The target is a type II toxin-antitoxin system VapC family toxin from Alphaproteobacteria.

Target sequence: MYFDGTTLITLLADPDRAAAALVGAHRRFTSPLAVIEVLAARPDAGVTEFLDAQGIELRDMPPAHRLVEFAQAEGGADVGRLLHGACAAYYEAEVFVLPPQV

Starting binder sequence: SESDDDEILEAFQEYILRLLELLKKRGVPPFYIRIFADFFLRLLENDPHSAHRRRAREEFRERLRAIADEDEEERRRRAA

Predicted complex (target, then binder):
């Protein structure tokens, strides 16, 4: 399961929700892109501690040609979505979708 | 096409650079900015098509370095 920046920001802000939502999430990982997005939103966040506590691995960005290949196949103008989608696809993972709160 | 590929790559690089400028603006320590710059430089170095993108790689590298160096110099001046 790949975690994008928006998801990490939300989970960091709500530890109880994070604990409940992650129960079924396996092979958790994120990217340097997601980490800088977290820091841009919350510069004082303990993101490293959070990743360690939740067992979320930090993996490398895909090589540039794989990012481009994904963008050509997927299409669209949302660069952030394309980059995160490419990260998930490179490692043959799905993007984790945070369940809506009831 | 290679032209479309270059435009896509440039858009990715601009997105990353804008985020790093925002980190600098938000007061993130230069140490973290340098760590993330190194991560994104590895993205280009591991590209098997890097020969086609040598100029873009060099420009991206220079812009990443400039962001990190400018932030460090500003912090030193404010501390003095």

All the structures and binding effects here were predicted by computation, and none was measured.

The first step changed the binder with E10->A and L22->Q, both in helix 1. Modeling suggested that it retained its affinity. Position 10 had no lasting contact before or after. L22 had rested against the target's A40, which glutamine only grazed, so that small contact appeared dispensable. The starting sequence remained the working design.

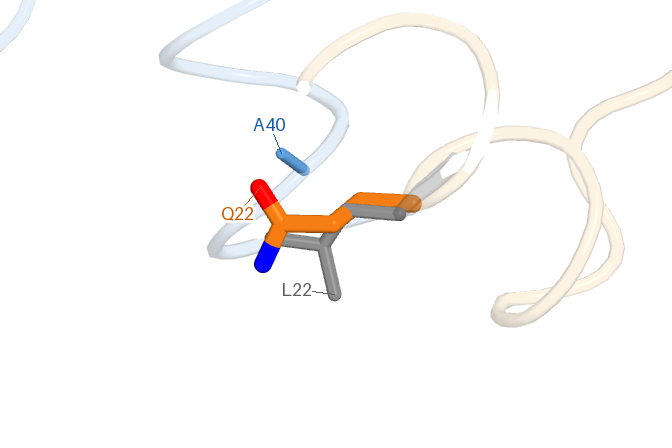
L22->Q beside target A40, with the old side chain in gray, the new one in orange and the target in blue. Here and below, any dashes link polar atoms that lie close in one sampled model; some don't hold up in repeat predictions, and the text doesn't count them.

Next came L23->M, one residue along. The predicted verdict was a gain. Like leucine, methionine lay against the target's I36, L39 and A40. With the partners unchanged, the likely explanation was fit: an unbranched, flexible side chain may settle better into this nonpolar patch. M23 entered the working design.

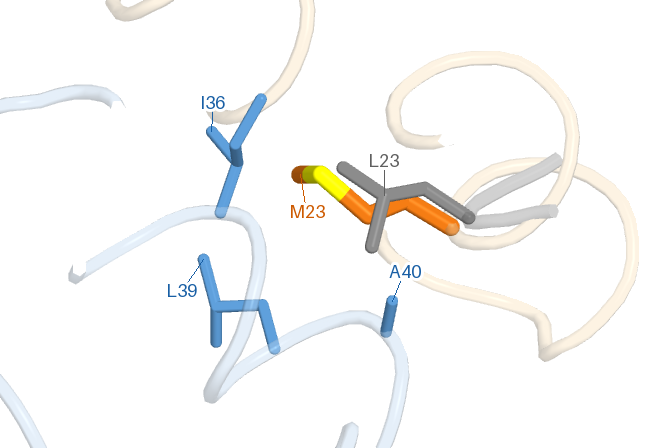
L23->M with target I36, L39 and A40.

Once L22->E and L41->R were adopted, the binder was predicted to hold the target more tightly. Glutamate kept the contact with target A40, while position 41, in helix 2, stayed clear of the target. Elsewhere, the binder's F12 picked up target V68 and its F36 lost target P32. These small shifts did not explain the gain. Both changes were carried forward.

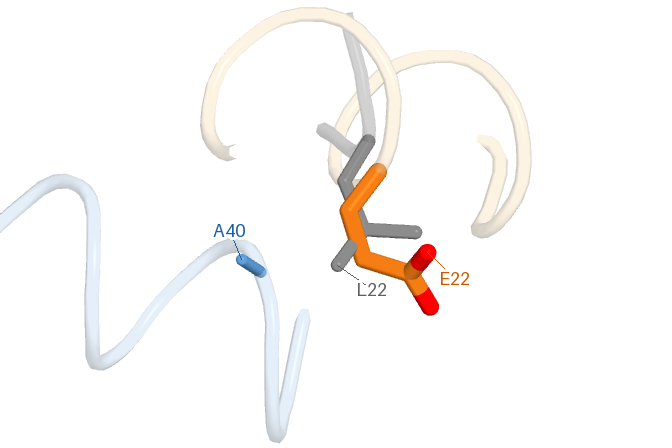
L22->E beside target A40.

Once F40->I was made in helix 2, the modeled interaction was severely undermined. The binder's phenylalanine had spanned the target's P32, L33, I36 and M61, and with isoleucine no reliable complex emerged. A shorter, branched side chain probably could not fill the space of the flat ring, however hydrophobic it was. F40 stayed.

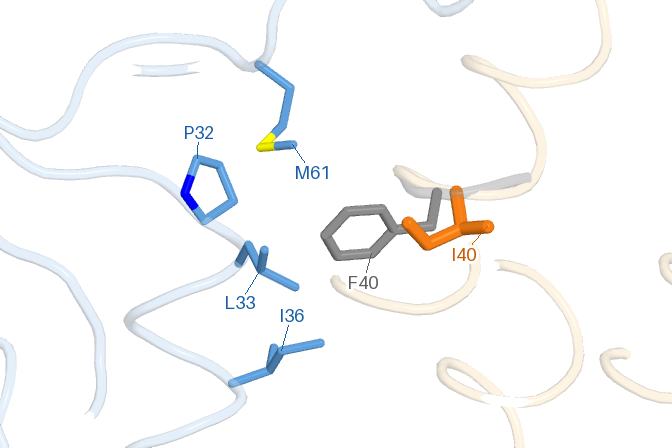
F40->I laid onto the earlier design's pose, with target P32, L33, I36 and M61.

Binding-wise, the following variant, F12->R in helix 1, was predicted to be badly impaired. F12 had sat among the target's L67, V68, V79 and L83, and the arginine variant could not be placed with confidence. Burying a charge among these hydrocarbon side chains would cost it its water with little in return. The change was dropped.

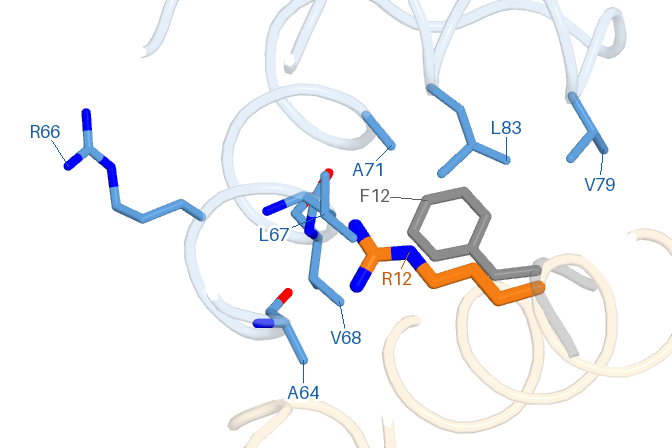
F12->R laid onto the earlier design's pose, with target residues including L67, V68, V79 and L83.

Modeling suggested that, upon I8->Q and M23->K, the binder lost much of its affinity. I8 had leaned on target V68, A71 and Q72, and M23 on target I36, L39 and A40. With polar residues at both helix 1 sites, there was no trustworthy binding pose. This step alone could not divide the blame, and neither change was kept.

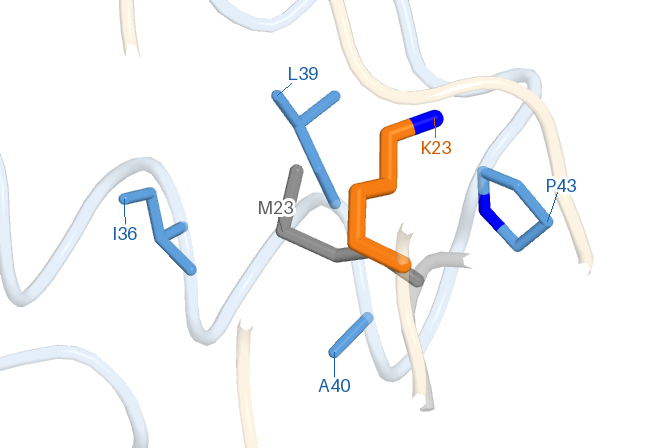
M23->K with target I36, L39, A40 and P43.

The next step tried F39->W in helix 2. The predicted verdict was a heavy loss. Phenylalanine had touched the target's P32 and M61, whereas tryptophan held only P32, and the binder shifted on the target. The double ring was probably too bulky for this spot. The working design stood.

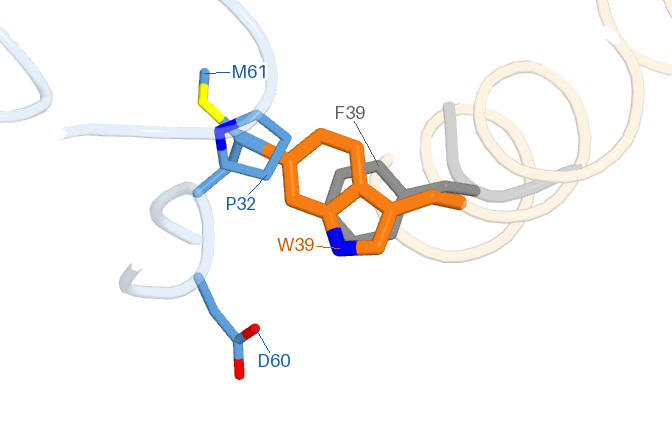
F39->W with target P32, D60 and M61.

With F12->I, F39->Y, H49->M and R57->N in the sequence, affinity was expected to be higher. I12 kept target L67 and L83 but gave up V68 and V79. Y39 preserved the ring's contacts with target P32 and M61 and added hydrogen bonds to D60 and the backbone of M61. M49, in a loop, newly reached target H65, while position 57, in helix 3, remained away from the interface. The hydrogen bonds were a plausible source of the gain, though no change was tested alone. All four joined the working design.

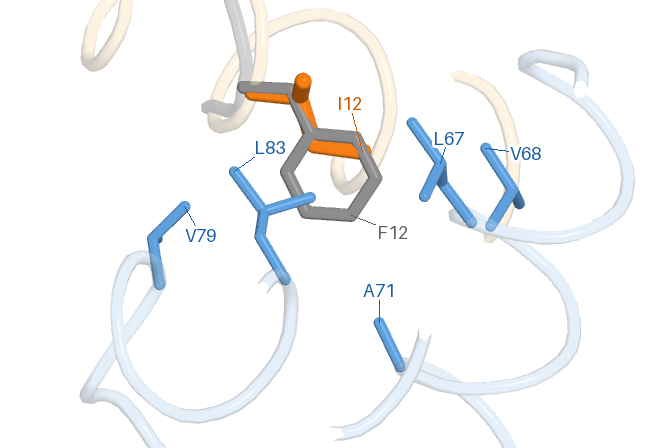
F12->I with target L67, V68, A71, V79 and L83.

Once L19->K and M23->Q were adopted in helix 1, the binder was predicted to bind more loosely. K19 still lay against target I36 and E37, but formed no salt bridge. Q23 touched target L39 and A40 and traded its nonpolar contact with I36 for a hydrogen bond to that residue's backbone. The binder's Y15 also lost target L83 while leaning more on E37. The new bond apparently did not repay the lost hydrophobic cover, and the pair was set aside.

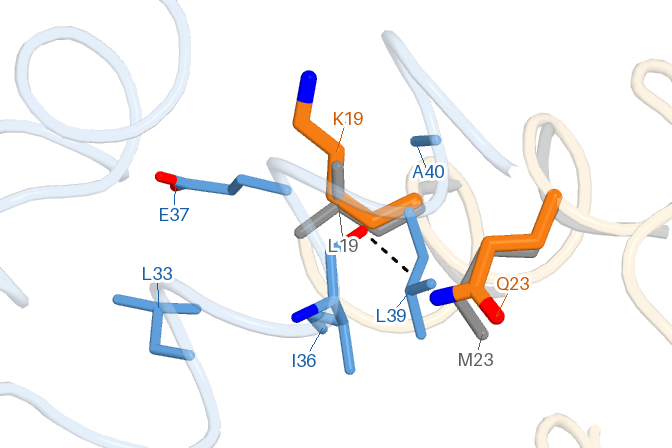
M23->Q and L19->K with target L33, I36, E37, L39 and A40.

Once L9->Y and L19->Y were made, the modeled interaction was about as strong as in the working design. Y9 touched target V68 just as leucine had, and Y19 added target A40 to I36 and E37. Among other shifts, the binder's F40 lost target M61. Both helix 1 sites evidently had room for a ring, but with no net benefit the leucines stayed.

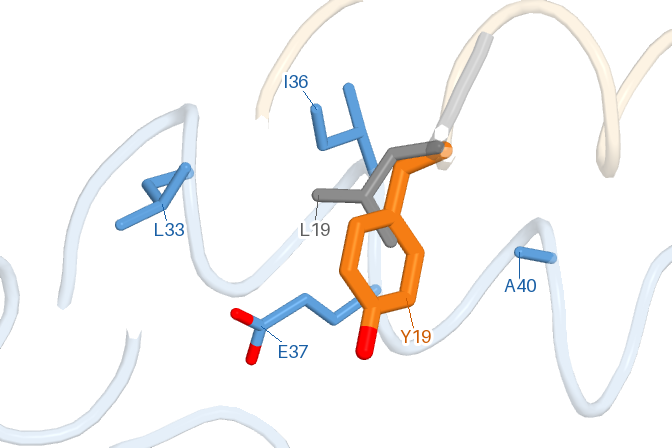
L19->Y with target L33, I36, E37 and A40.

Binding-wise, a variant with F36->Y and L44->F in helix 2 was predicted to be essentially unchanged. Y36 added target P32 to V35, I36 and L39, and F44 settled against target A64, which leucine had only brushed. More contact did not translate into a better design, so neither change was retained.

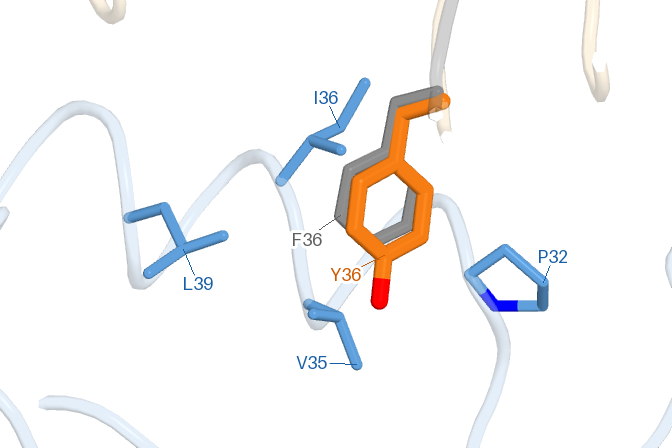
F36->Y with target P32, V35, I36 and L39.

Modeling suggested that, upon D4->N, D5->R, I8->A and L19->Q, the binder roughly kept its affinity. Position 4 only skimmed target Q72 either way, and R5 touched Q72 as well as V68. A8 surrendered most of isoleucine's contact with target V68, A71 and Q72, while Q19 kept I36 and E37. The start of helix 1 thus seemed forgiving, though R5, or a new contact between binder I12 and target V68, may have compensated. The working design was left alone.

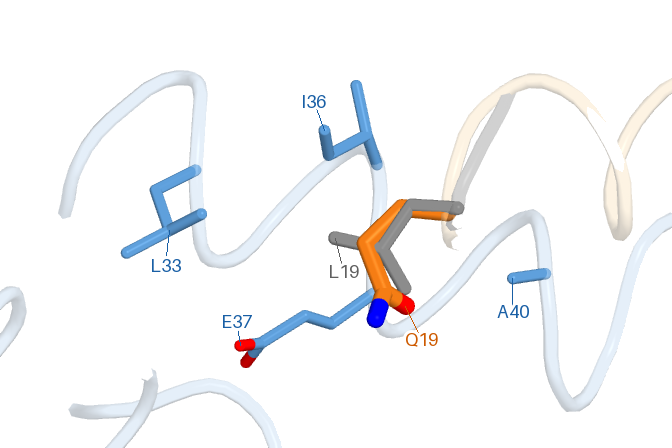
L19->Q with target L33, I36, E37 and A40.

Then M23->K was tried by itself. The predicted verdict was a large loss. Lysine still reached target I36 and A40 but let go of L39, and the binder's Y15, L19 and E22 lost target L33, E37 and A40, respectively. A charge in this nonpolar patch seemed to unsettle the surrounding helix, and could alone have accounted for the earlier result with I8->Q. M23 stayed.

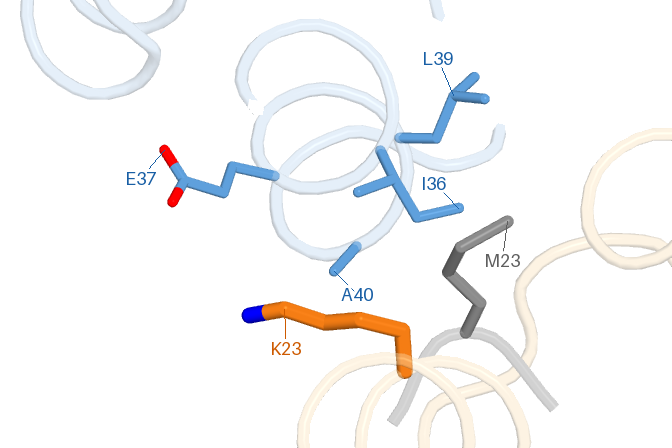
M23->K with target I36, E37, L39 and A40.

With I12->V, Y15->L, L19->E and R26->K in helix 1, affinity was expected to be far lower. No credible pose remained. Y15 had covered target L33, V79, G80 and L83 and hydrogen-bonded to E37, a double role leucine cannot fill. Valine shortened the side chain facing target L67 and L83, E19 would bring a like charge near target E37, and R26 had rested on target P43. Any of these might have contributed, and all were discarded.

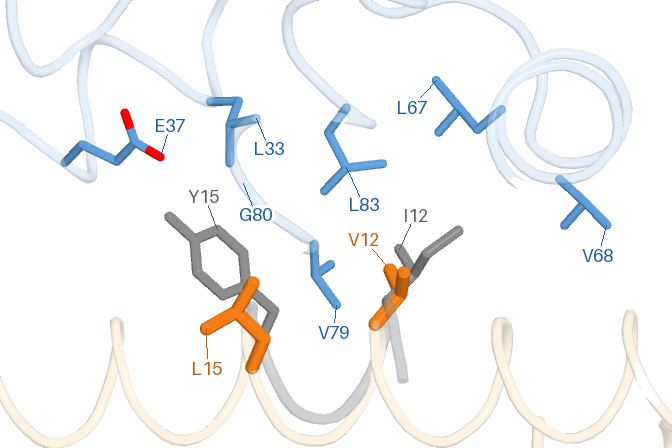
Y15->L and I12->V laid onto the earlier design's pose, with target L33, E37, L67, V68, V79, G80 and L83.

Once L19->M, M23->A, F36->M and L44->Y were adopted, the binder was predicted to bind far more loosely. M19 kept leucine's partners, and Y44 met target A64. However, A23 touched only target A40, and M36 gained target P32 but lost V35 and L39. Both had withdrawn from target L39, which suggested that thinner cover of this patch was the cost. Nothing was carried forward.

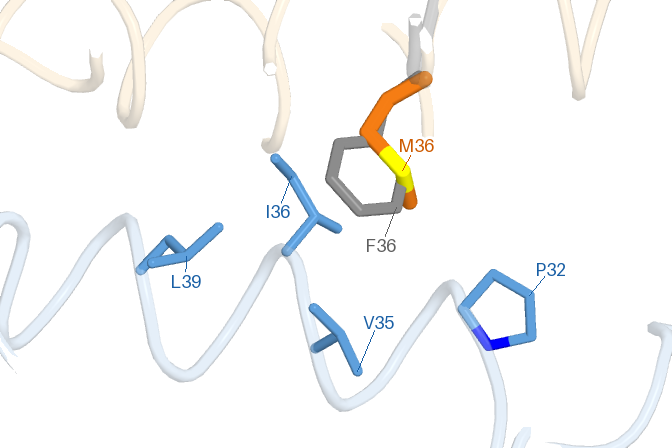
F36->M with target P32, V35, I36 and L39.

Once I16->K and Y39->F were made, the modeled interaction was greatly weakened. The binder no longer took up a dependable position. Phenylalanine could not make tyrosine's hydrogen bonds to target D60 and M61, but earlier designs had managed with F39. Suspicion therefore fell more on K16, which put a charge in helix 1 where isoleucine had lightly touched target L33 and I36. Both changes were dropped.

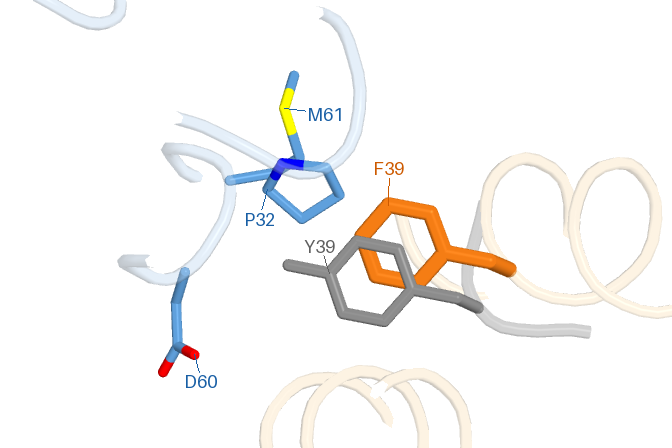
Y39->F with target P32, D60 and M61.

Binding-wise, the variant with A11->L, L19->A, Y39->R and F40->L was predicted to be severely impaired. Position 11 only grazed target V79 either way, and A19 lost leucine's firm hold on target I36 and E37. R39 touched target P32 and L58 and made a salt bridge with D60, but gave up M61. L40 kept only target I36 of phenylalanine's four partners, echoing the trouble with F40->I. The salt bridge apparently could not offset so much lost contact, and the working design stood.

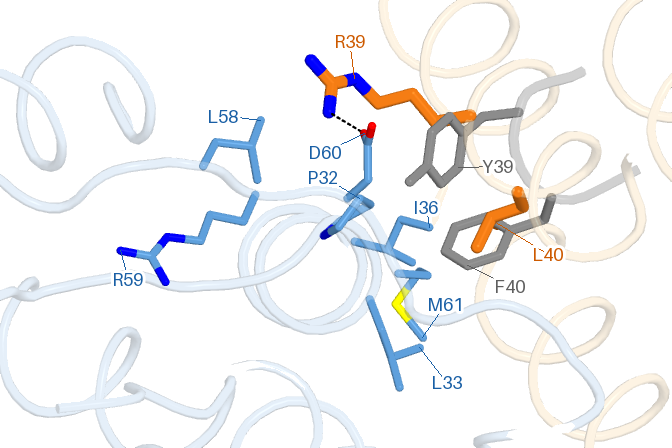
Y39->R and F40->L with target P32, L33, I36, L58, R59, D60 and M61.

Modeling suggested that, upon Y32->I and P48->V, the binder gained affinity. I32, in helix 2, just brushed target L39, where tyrosine had made no lasting contact. Loop position 48 had no stable partner before or after. The contacts offered little explanation, and both changes were kept.

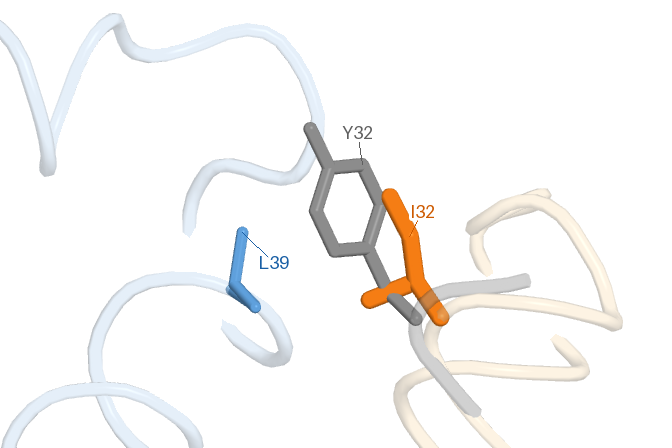
Y32->I beside target L39.

That working design was the best overall, and was predicted to bind far better than the start, with a confidently modeled interface. It carried F12->I, L22->E, L23->M, Y32->I, F39->Y, L41->R, P48->V, H49->M and R57->N.

Final binder sequence: SESDDDEILEAIQEYILRLLEEMKKRGVPPFIIRIFADYFRRLLENDVMSAHRRRANEEFRERLRAIADEDEEERRRRAA

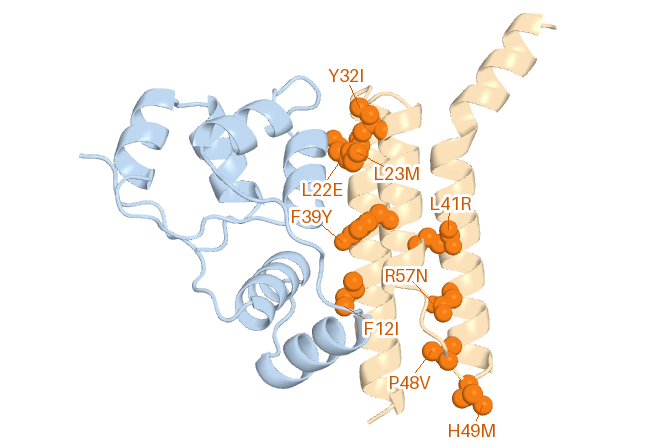
The whole final complex, with the target in pale blue, the binder in pale orange and the side chains that differ from the start as orange spheres.

Taken together, the predictions favored a binder whose two helices covered the target's nonpolar surface closely. The clearest preferences were for phenylalanine at binder position 40, over target P32, L33, I36 and M61, and methionine at 23, against target I36, L39 and A40. Position 12 suited phenylalanine or isoleucine beside target L67 and L83, and 39 suited a single ring, with tyrosine also bonding to target D60 and M61. The evidence for binder Y15, I16 and a ring at 36 came only from combined changes, but favored keeping them. Positions 8, 9, 19, 22 and 44 allowed more variety.

The predictions argued against a positive charge at binder positions 12, 23 and probably 16, a smaller aliphatic side chain at 40, and tryptophan at 39. They favored new polar bonds that came on top of the hydrophobic contacts, as with Y39, over those that replaced them.